How does a binder hold a site where a helix gives way to a loop, and acidic, polar and greasy side chains sit side by side? Burying the greasy ones can pay, but polar groups buried with them need new partners to replace water. That is the problem posed here by a bacterial polymerase beta nucleotidyltransferase domain-containing protein, and the binder is a nanobody. All structures and outcomes below are computed predictions, and none has been measured.

Target: MERIYEEIAKIGRRNRVQKIVLFGSRARNTNHEKSDIDIAVYGCDDFEQFQHEVEEQTWTLLQYDIIDMEQDGISEELKQEIKKDGVILYEKI

Starting nanobody: QVQLQESGGGLVQPGGSLRLSCAASGSIAGFKFMGWYRQPPGKQREWVATINRADLTMYADSVKGRFAISRDNAKNTVYLQMNDLKPEDTAVYYCNAAVHDDESWGQGTQVTVSS

Computed backbone of the complex, before any changes:
Amino acid sequence: MERIYEEIAKIGRRNRVQKIVLFGSRARNTNHEKSDIDIAVYGCDDFEQFQHEVEEQTWTLLQYDIIDMEQDGISEELKQEIKKDGVILYEKI
Amino acid sequence: QVQLQESGGGLVQPGGSLRLSCAASGSIAGFKFMGWYRQPPGKQREWVATINRADLTMYADSVKGRFAISRDNAKNTVYLQMNDLKPEDTAVYYCNAAVHDDESWGQGTQVTVSS
């Protein structure tokens, strides 16, 4: 898994995003082997391109749940979950 | 279900080259990974090379620099160019296609490298 997180971080840097945070069961260490990879991205200008690169270029058959945190209507529940359990995969210096 | 059929195997002398083809019965554009595996005589099947949808490639250490995987989505075909063949490369070569929880295998093509 650490290798996949490094691949995601490289894609984030290449796409000039501000931050990428792992959330959900993998961030809580309550996941099983086939659990989705849940990530939230901040400051992403071209979300479709970022999502495409993550899904196409990473070396995993696991499915992604990728949330654009710049969109309207992000639930308070999700924000609280990320604040409580989130693991930073990438943050722009 | 997509069916995969390998071709291009045969008998070749050490140092020679072969190009394997894997023709799919349908579109390969949806598979995240396409790859080649091989089963040497009396041994377990082993991974050789993989290509992803972004055309990034990975190779087993034993074949790096000698083998090249590629694909042509328009022809629904994956290739393995094998150069500088060695007796140790003798095996049945299998094509594989994979996407989340779905996997297809070819029937295999024999490659024999012998004097």
């Amino acid at each position: 898994m650490e290798r996949i997180y490094e691949e995601i971080a490289k894609i984030g840097r290449r796409n000039r995003v501000q931050k990428i945070v792992l959330f959900g069961s993998r961030a809580r260490n309550t996941n099983h082997e086939k659990s989705d990879i849940d990530i939230a991205v901040y400051g992403c200008d071209d979300f479709e391109q970022f999502q495409h690169e993550v899904e196409e270029q990473t070396w995993t058959l696991l499915q992604y749940d990728i949330i654009d945190m710049e969109q309207d209507g992000i639930s308070e529940e999700l924000k609280q979950e990320i604040k409580k359990d989130g693991v930073i995969l990438y943050e722009k210096i | 279900q997509v069916q995969l059929q390998e071709s291009g195997g045969g008998l070749v002398q050490p140092g020679g080259s072969l190009r394997l083809s894997c023709a799919a019965s349908g579109s390969i554009a949806g598979f995240k990974f396409m790859g080649w595996y091989r089963q040497p005589p009396g041994k377990q099947r082993e991974w050789v090379a993989t290509i992803n949808r972004a055309d990034l490639t990975m190779y087993a250490d034993s074949v790096k620099g000698r083998f090249a995987i590629s694909r042509d989505n328009a022809k629904n075909t994956v290739y393995l160019q094998m150069n500088d063949l060695k007796p140790e490369d003798t095996a049945v070569y299998y094509c594989n296609a994979a996407v989340h929880d779905d996997e297809s295998w070819g029937q295999g093509t024999q490659v024999t490298v012998s004097s």

Numbering runs sequentially along each chain, not by an antibody scheme. Substitutions are always in the nanobody, and each mutant is built from and compared with the reference, the best design so far.

## Mutant 1: N52L

Asn52 in CDR2 rests against the target's Trp59. What happens with leucine in its place?

The mutant ranks far lower and has no reliable pose. With no trustworthy contacts to examine, the cause is unclear.

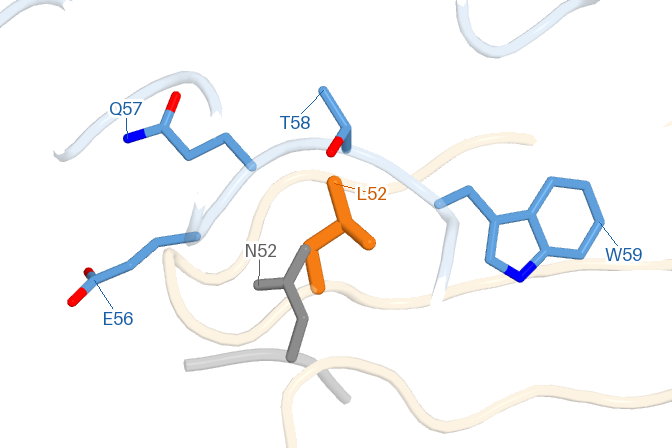
N52L near target Glu56 to Trp59, with the old side chain gray, the new one orange and target residues blue. Dashes in these pictures mark polar contacts in a single prediction; the text counts only contacts that most of the models share.

## Mutant 2: M58K

Met58 in CDR2 also lies against target Trp59. What does a lysine do here?

The ranking is about the same, and the reference stays. Lys58 still touches Trp59, probably through its hydrocarbon stem, but brings its positive charge near the target's Arg3.

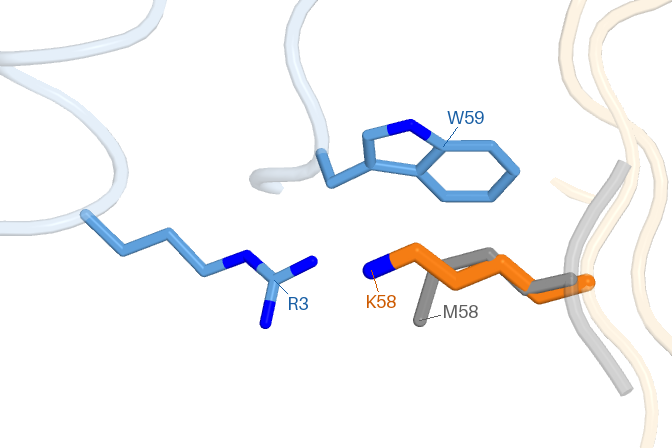
M58K with target Arg3 and Trp59.

## Mutant 3: V99S

Val99 in CDR3 only grazes target Leu61. Does a change to serine matter?

This mutant ranks higher and becomes the reference. Ser99 makes equally little contact, but its neighbors adjust: the nanobody's His100 gains packing against target Leu62 and loses its hydrogen bond to the Leu61 backbone, while its Asp101 loses a salt bridge to target Lys34. The benefit may come indirectly, from how CDR3 settles.

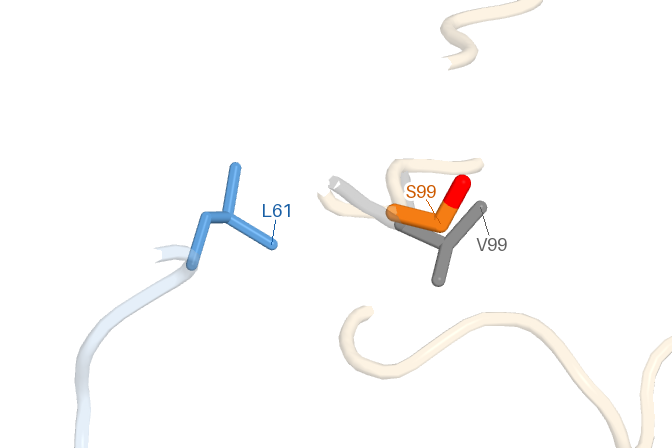
V99S beside target Leu61.

## Mutant 4: M58K

With Ser99 in place, Met58 still contacts target Trp59. How does lysine fare in this background?

Again the ranking hardly moves, and methionine stays. Lys58 keeps the tryptophan contact and sits close to target Arg3, so either long, flexible side chain seems to serve.

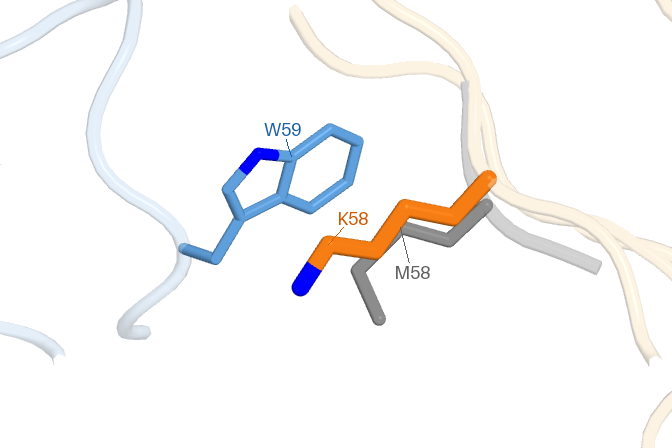
M58K beside target Trp59.

## Mutant 5: F33R+H100R

Phe33 in CDR1 covers target Trp59, Thr60 and Leu61, while His100 in CDR3 meets Leu62 and Gln63. What if both become arginine?

The pair ranks far lower, and the pose shifts. Arg33 retains Trp59 and Leu61 but not Thr60. Arg100 keeps Gln63, gives up Leu62 and forms a salt bridge with target Asp36. The nanobody's Lys32 loses its hydrogen bonds to the backbone of target Glu55 and Thr58, and its packing on Thr60. The new salt bridge apparently cannot repay these losses, though neither substitution can be blamed alone.

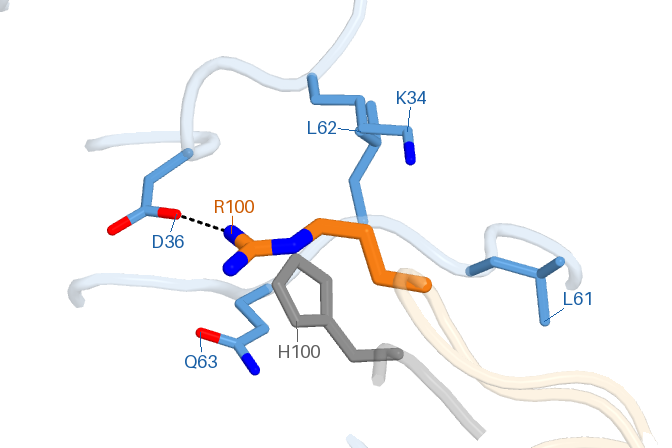
H100R with target Lys34, Asp36 and Leu61 to Gln63.

## Mutant 6: N52L

Asn52 still rests on target Trp59, but the reference now carries Ser99. What does leucine do here?

It ranks higher this time and is carried forward. Leu52 contacts target Gln57 as well as Trp59, and its nonpolar side chain plausibly suits the tryptophan ring. Elsewhere, the nanobody's Lys32 trades packing on target Thr60 for Glu56, its Arg53 stops packing against Glu56, and its Ala98 leaves Leu61. Only V99S separates this design from mutant 1, so the outcome appears to depend on background, for reasons the contacts do not reveal.

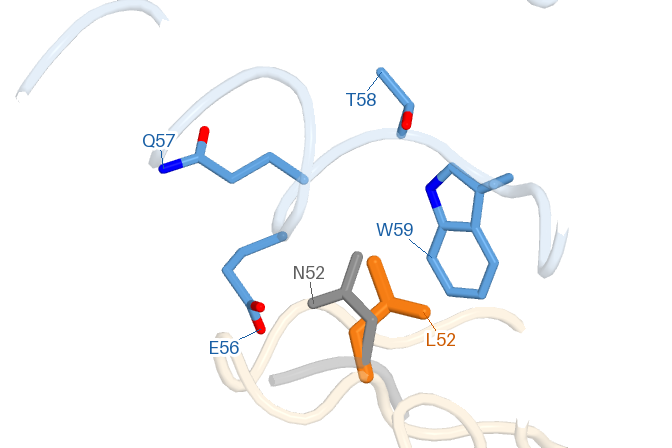
N52L with target Glu56, Gln57, Thr58 and Trp59.

## Mutant 7: F33Y+T57S

Phe33 spans target Trp59 to Leu61, and the nanobody's Thr57 in CDR2 just brushes Trp59. How does adding a hydroxyl to the first and removing a methyl from the second turn out?

These modest changes rank far lower, with no dependable pose. The tyrosine hydroxyl might lack room or a partner, but its effect cannot be separated from that of T57S.

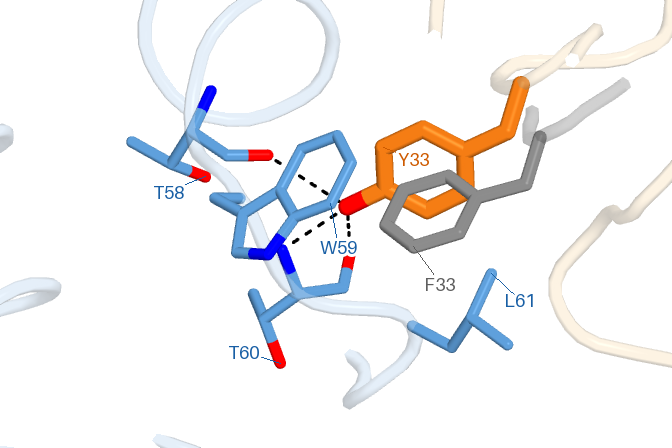
F33Y with target Thr58, Trp59, Thr60 and Leu61.

## Mutant 8: L52F+H100E

Leu52 lies against target Gln57 and Trp59. His100 touches target Leu62 and Gln63, and hydrogen-bonds to the latter. What follows from phenylalanine and glutamate in their places?

The design ranks far lower and cannot be placed confidently on the target. The ring may crowd CDR2, the glutamate may fail to replace histidine's contacts, or both.

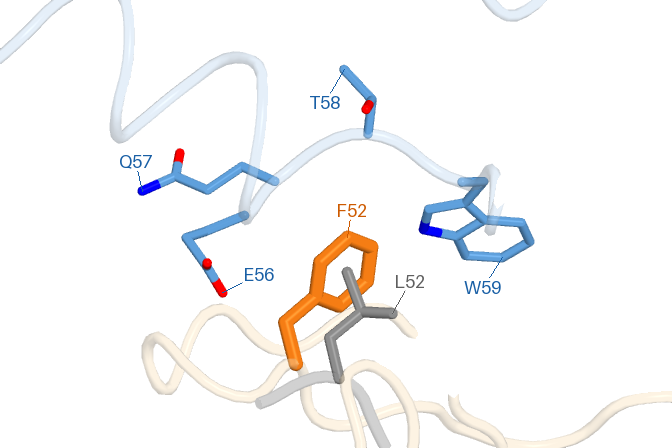
L52F near target Glu56 to Trp59.

## Mutant 9: L52K+A54T

Leu52 meets target Gln57 and Trp59, and nearby in CDR2, Ala54 touches target Glu56. How do lysine and threonine compare?

Together they rank far lower, and no convincing pose emerges. Burying a charge at 52 could be costly, as could a branched side chain at 54, but the pair does not tell us which matters.

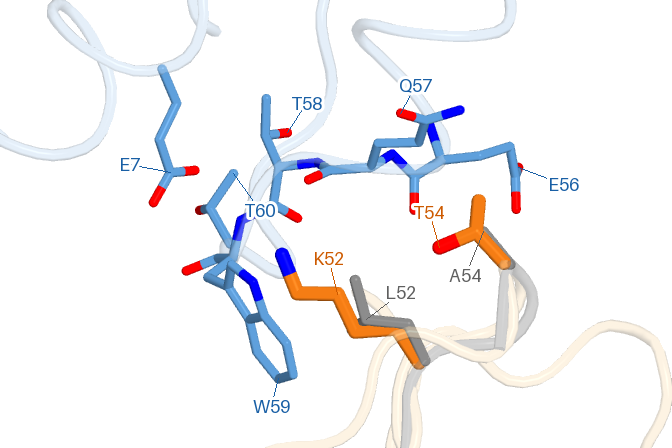
L52K+A54T laid onto the earlier design's pose, with target Glu7 and Glu56 to Thr60.

## Mutant 10: L52D

What if the only change is aspartate for Leu52, against target Gln57 and Trp59?

This single substitution ranks far lower and leaves the pose uncertain. A short carboxylate is expensive to strip of water, and likely a poor match for a tryptophan face close to the target's acidic Glu56.

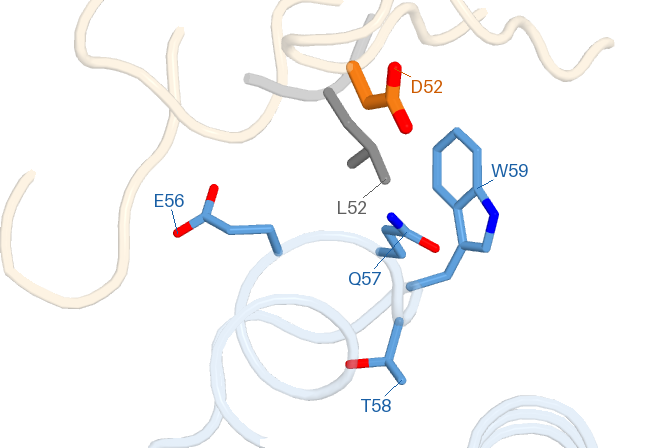
L52D near target Glu56 to Trp59.

## Mutant 11: D55G+M58K

The nanobody's Asp55 in CDR2 has no consistent target contact, and Met58 lies on target Trp59. What do glycine and lysine do together?

The combination ranks higher, and both substitutions enter the reference. Gly55 has no steady contact either, and Lys58 keeps Trp59, so the contacts do not explain the gain. Glycine may ease the CDR2 turn, or a more positive binder may suit this acidic target. M58K alone was neutral in earlier backgrounds, but neither change is isolated in this one.

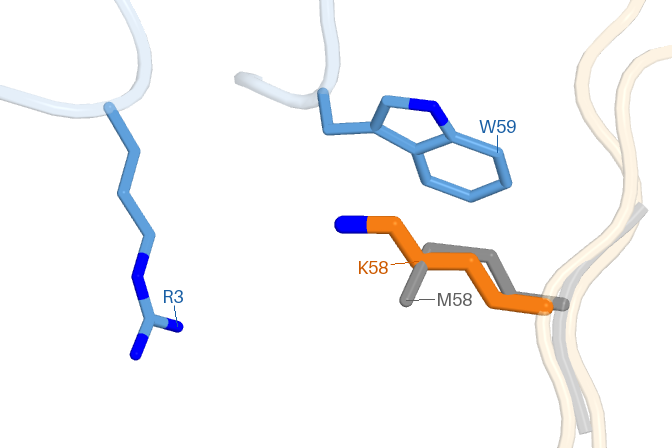
M58K with target Arg3 and Trp59.

## Mutant 12: A54Y

The small Ala54 sits against target Glu56. What is the effect of tyrosine here?

The mutant ranks far lower. Tyr54 keeps Glu56 and reaches the target's His52, yet the wider contact does not help. Perhaps the bulky ring keeps CDR2 from seating well against the helix end.

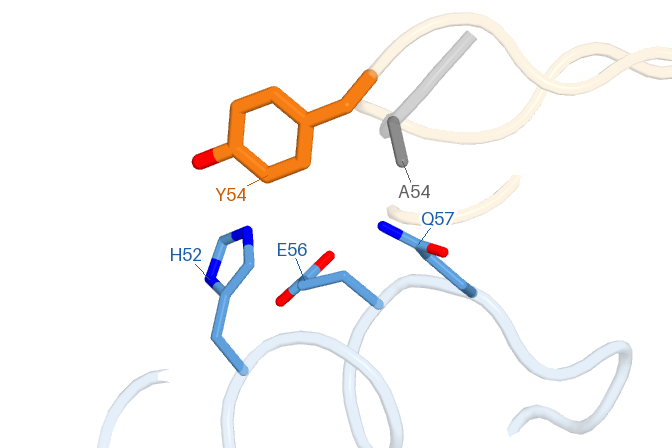
A54Y with target His52, Glu56 and Gln57.

## Mutant 13: K32R

Lys32 in CDR1 hydrogen-bonds to the backbone of target Glu55, Thr58 and Thr60, and packs against Glu56 and Leu61. How does arginine compare?

Arginine ranks lower. It keeps those hydrogen bonds and adds one to the Glu56 backbone, but loses Leu61. Lysine's compact ammonium group may fit this cluster of backbone oxygens better than a broad, flat guanidinium.

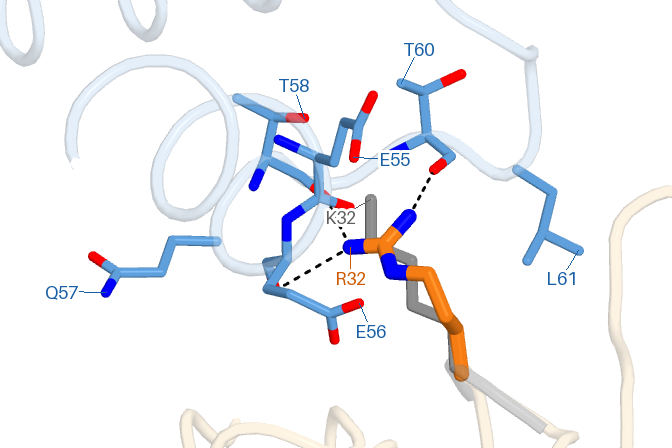
K32R with target Glu55 to Thr58, Thr60 and Leu61.

## Mutant 14: L52N

Leu52 still contacts target Gln57 and Trp59. What does restoring the original asparagine do?

The reversion ranks far lower. Asn52 touches Trp59 and hydrogen-bonds to the Gln57 backbone. The nanobody's Lys32 also gains a hydrogen bond to target Thr58, while its Arg53 and Ala54 gain packing on Glu56 and Gln57, respectively. In this background, leucine's nonpolar fit seems to be worth more than these additions.

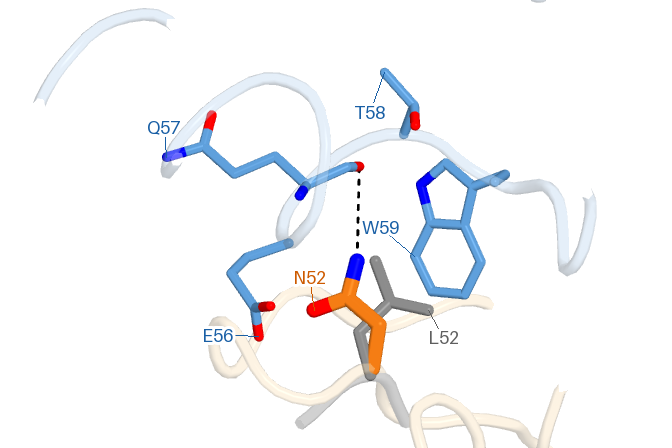
L52N with target Glu56, Gln57, Thr58 and Trp59.

## Mutant 15: L56G

Leu56 in CDR2 also lies against target Gln57 and Trp59. What happens when glycine removes its side chain?

The ranking is essentially unchanged, and leucine stays. Gly56 loses Gln57 and only skims Trp59. Leucine's contacts here may contribute little, or glycine's backbone freedom may offset their loss.

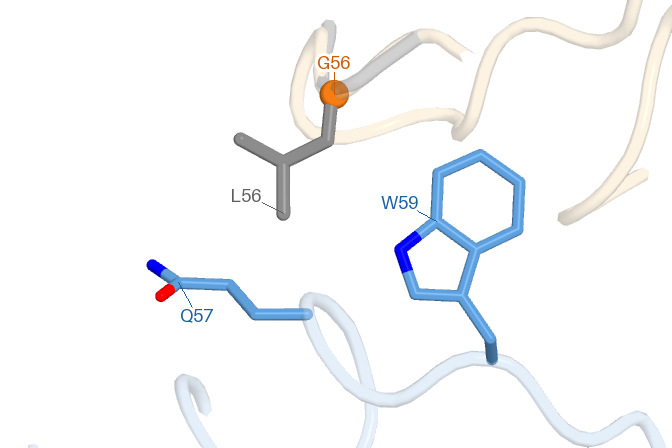
L56G with target Gln57 and Trp59.

## Mutant 16: K32L

Lys32 combines hydrogen bonds to the target backbone with packing against Glu56 and Leu61. What does leucine do in its place?

It ranks far lower. Leu32 retains only the Leu61 contact and cannot donate side-chain hydrogen bonds. Taken with K32R, this suggests that the position needs both a donor and lysine's particular shape.

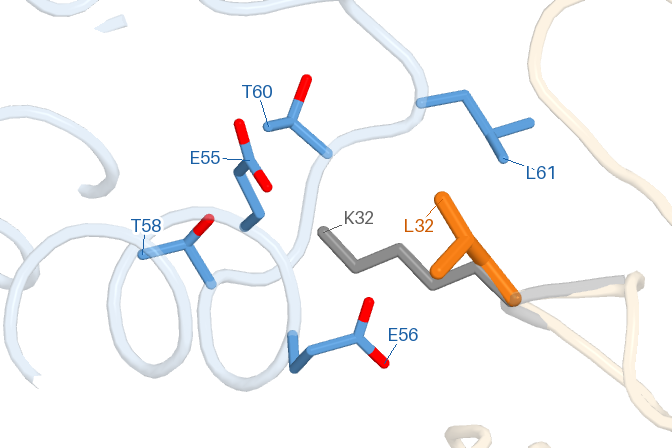
K32L with target Glu55, Glu56, Thr58, Thr60 and Leu61.

## What this target wants

The best design is mutant 11, which carries N52L+D55G+M58K+V99S. It ranks far higher than the start, and its interface is predicted with confidence.

Final nanobody: QVQLQESGGGLVQPGGSLRLSCAASGSIAGFKFMGWYRQPPGKQREWVATILRAGLTKYADSVKGRFAISRDNAKNTVYLQMNDLKPEDTAVYYCNAASHDDESWGQGTQVTVSS

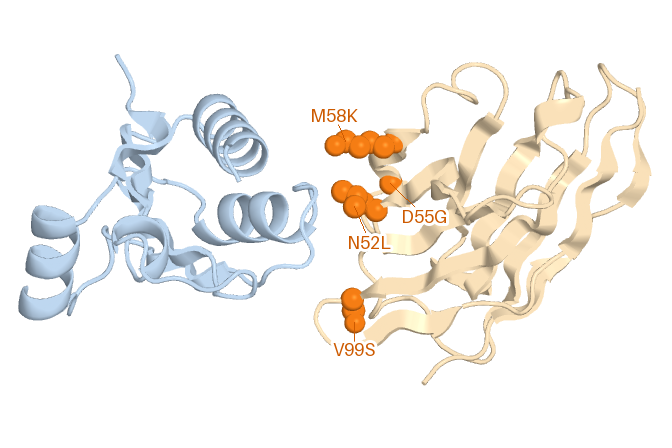
The whole final complex, with the target pale blue, the binder pale orange and side chains that differ from the start as orange spheres.

The predictions favor lysine at nanobody position 32, bonded to the backbone of target Glu55, Thr58 and Thr60. They favor leucine at 52 against target Gln57 and Trp59, though only in designs carrying Ser99, and alanine over tyrosine at 54. The nanobody's Phe33 covers target Trp59 to Leu61, and its His100 meets Leu62 and Gln63. Both look worth keeping, although they were changed only in pairs. Its Thr50 against target Trp59 and its Arg53 salt bridge to target Glu56 complete the interface but are untested.

Nanobody positions 56 and 58 appear more tolerant, and changes with little direct contact, at 99 and possibly 55, can still help. With Ser99 present, the predictions argue against polar or charged residues at 52, a bulky ring at 54, and arginine or leucine at 32. Extra contacts are not enough to make a design rank higher at this site.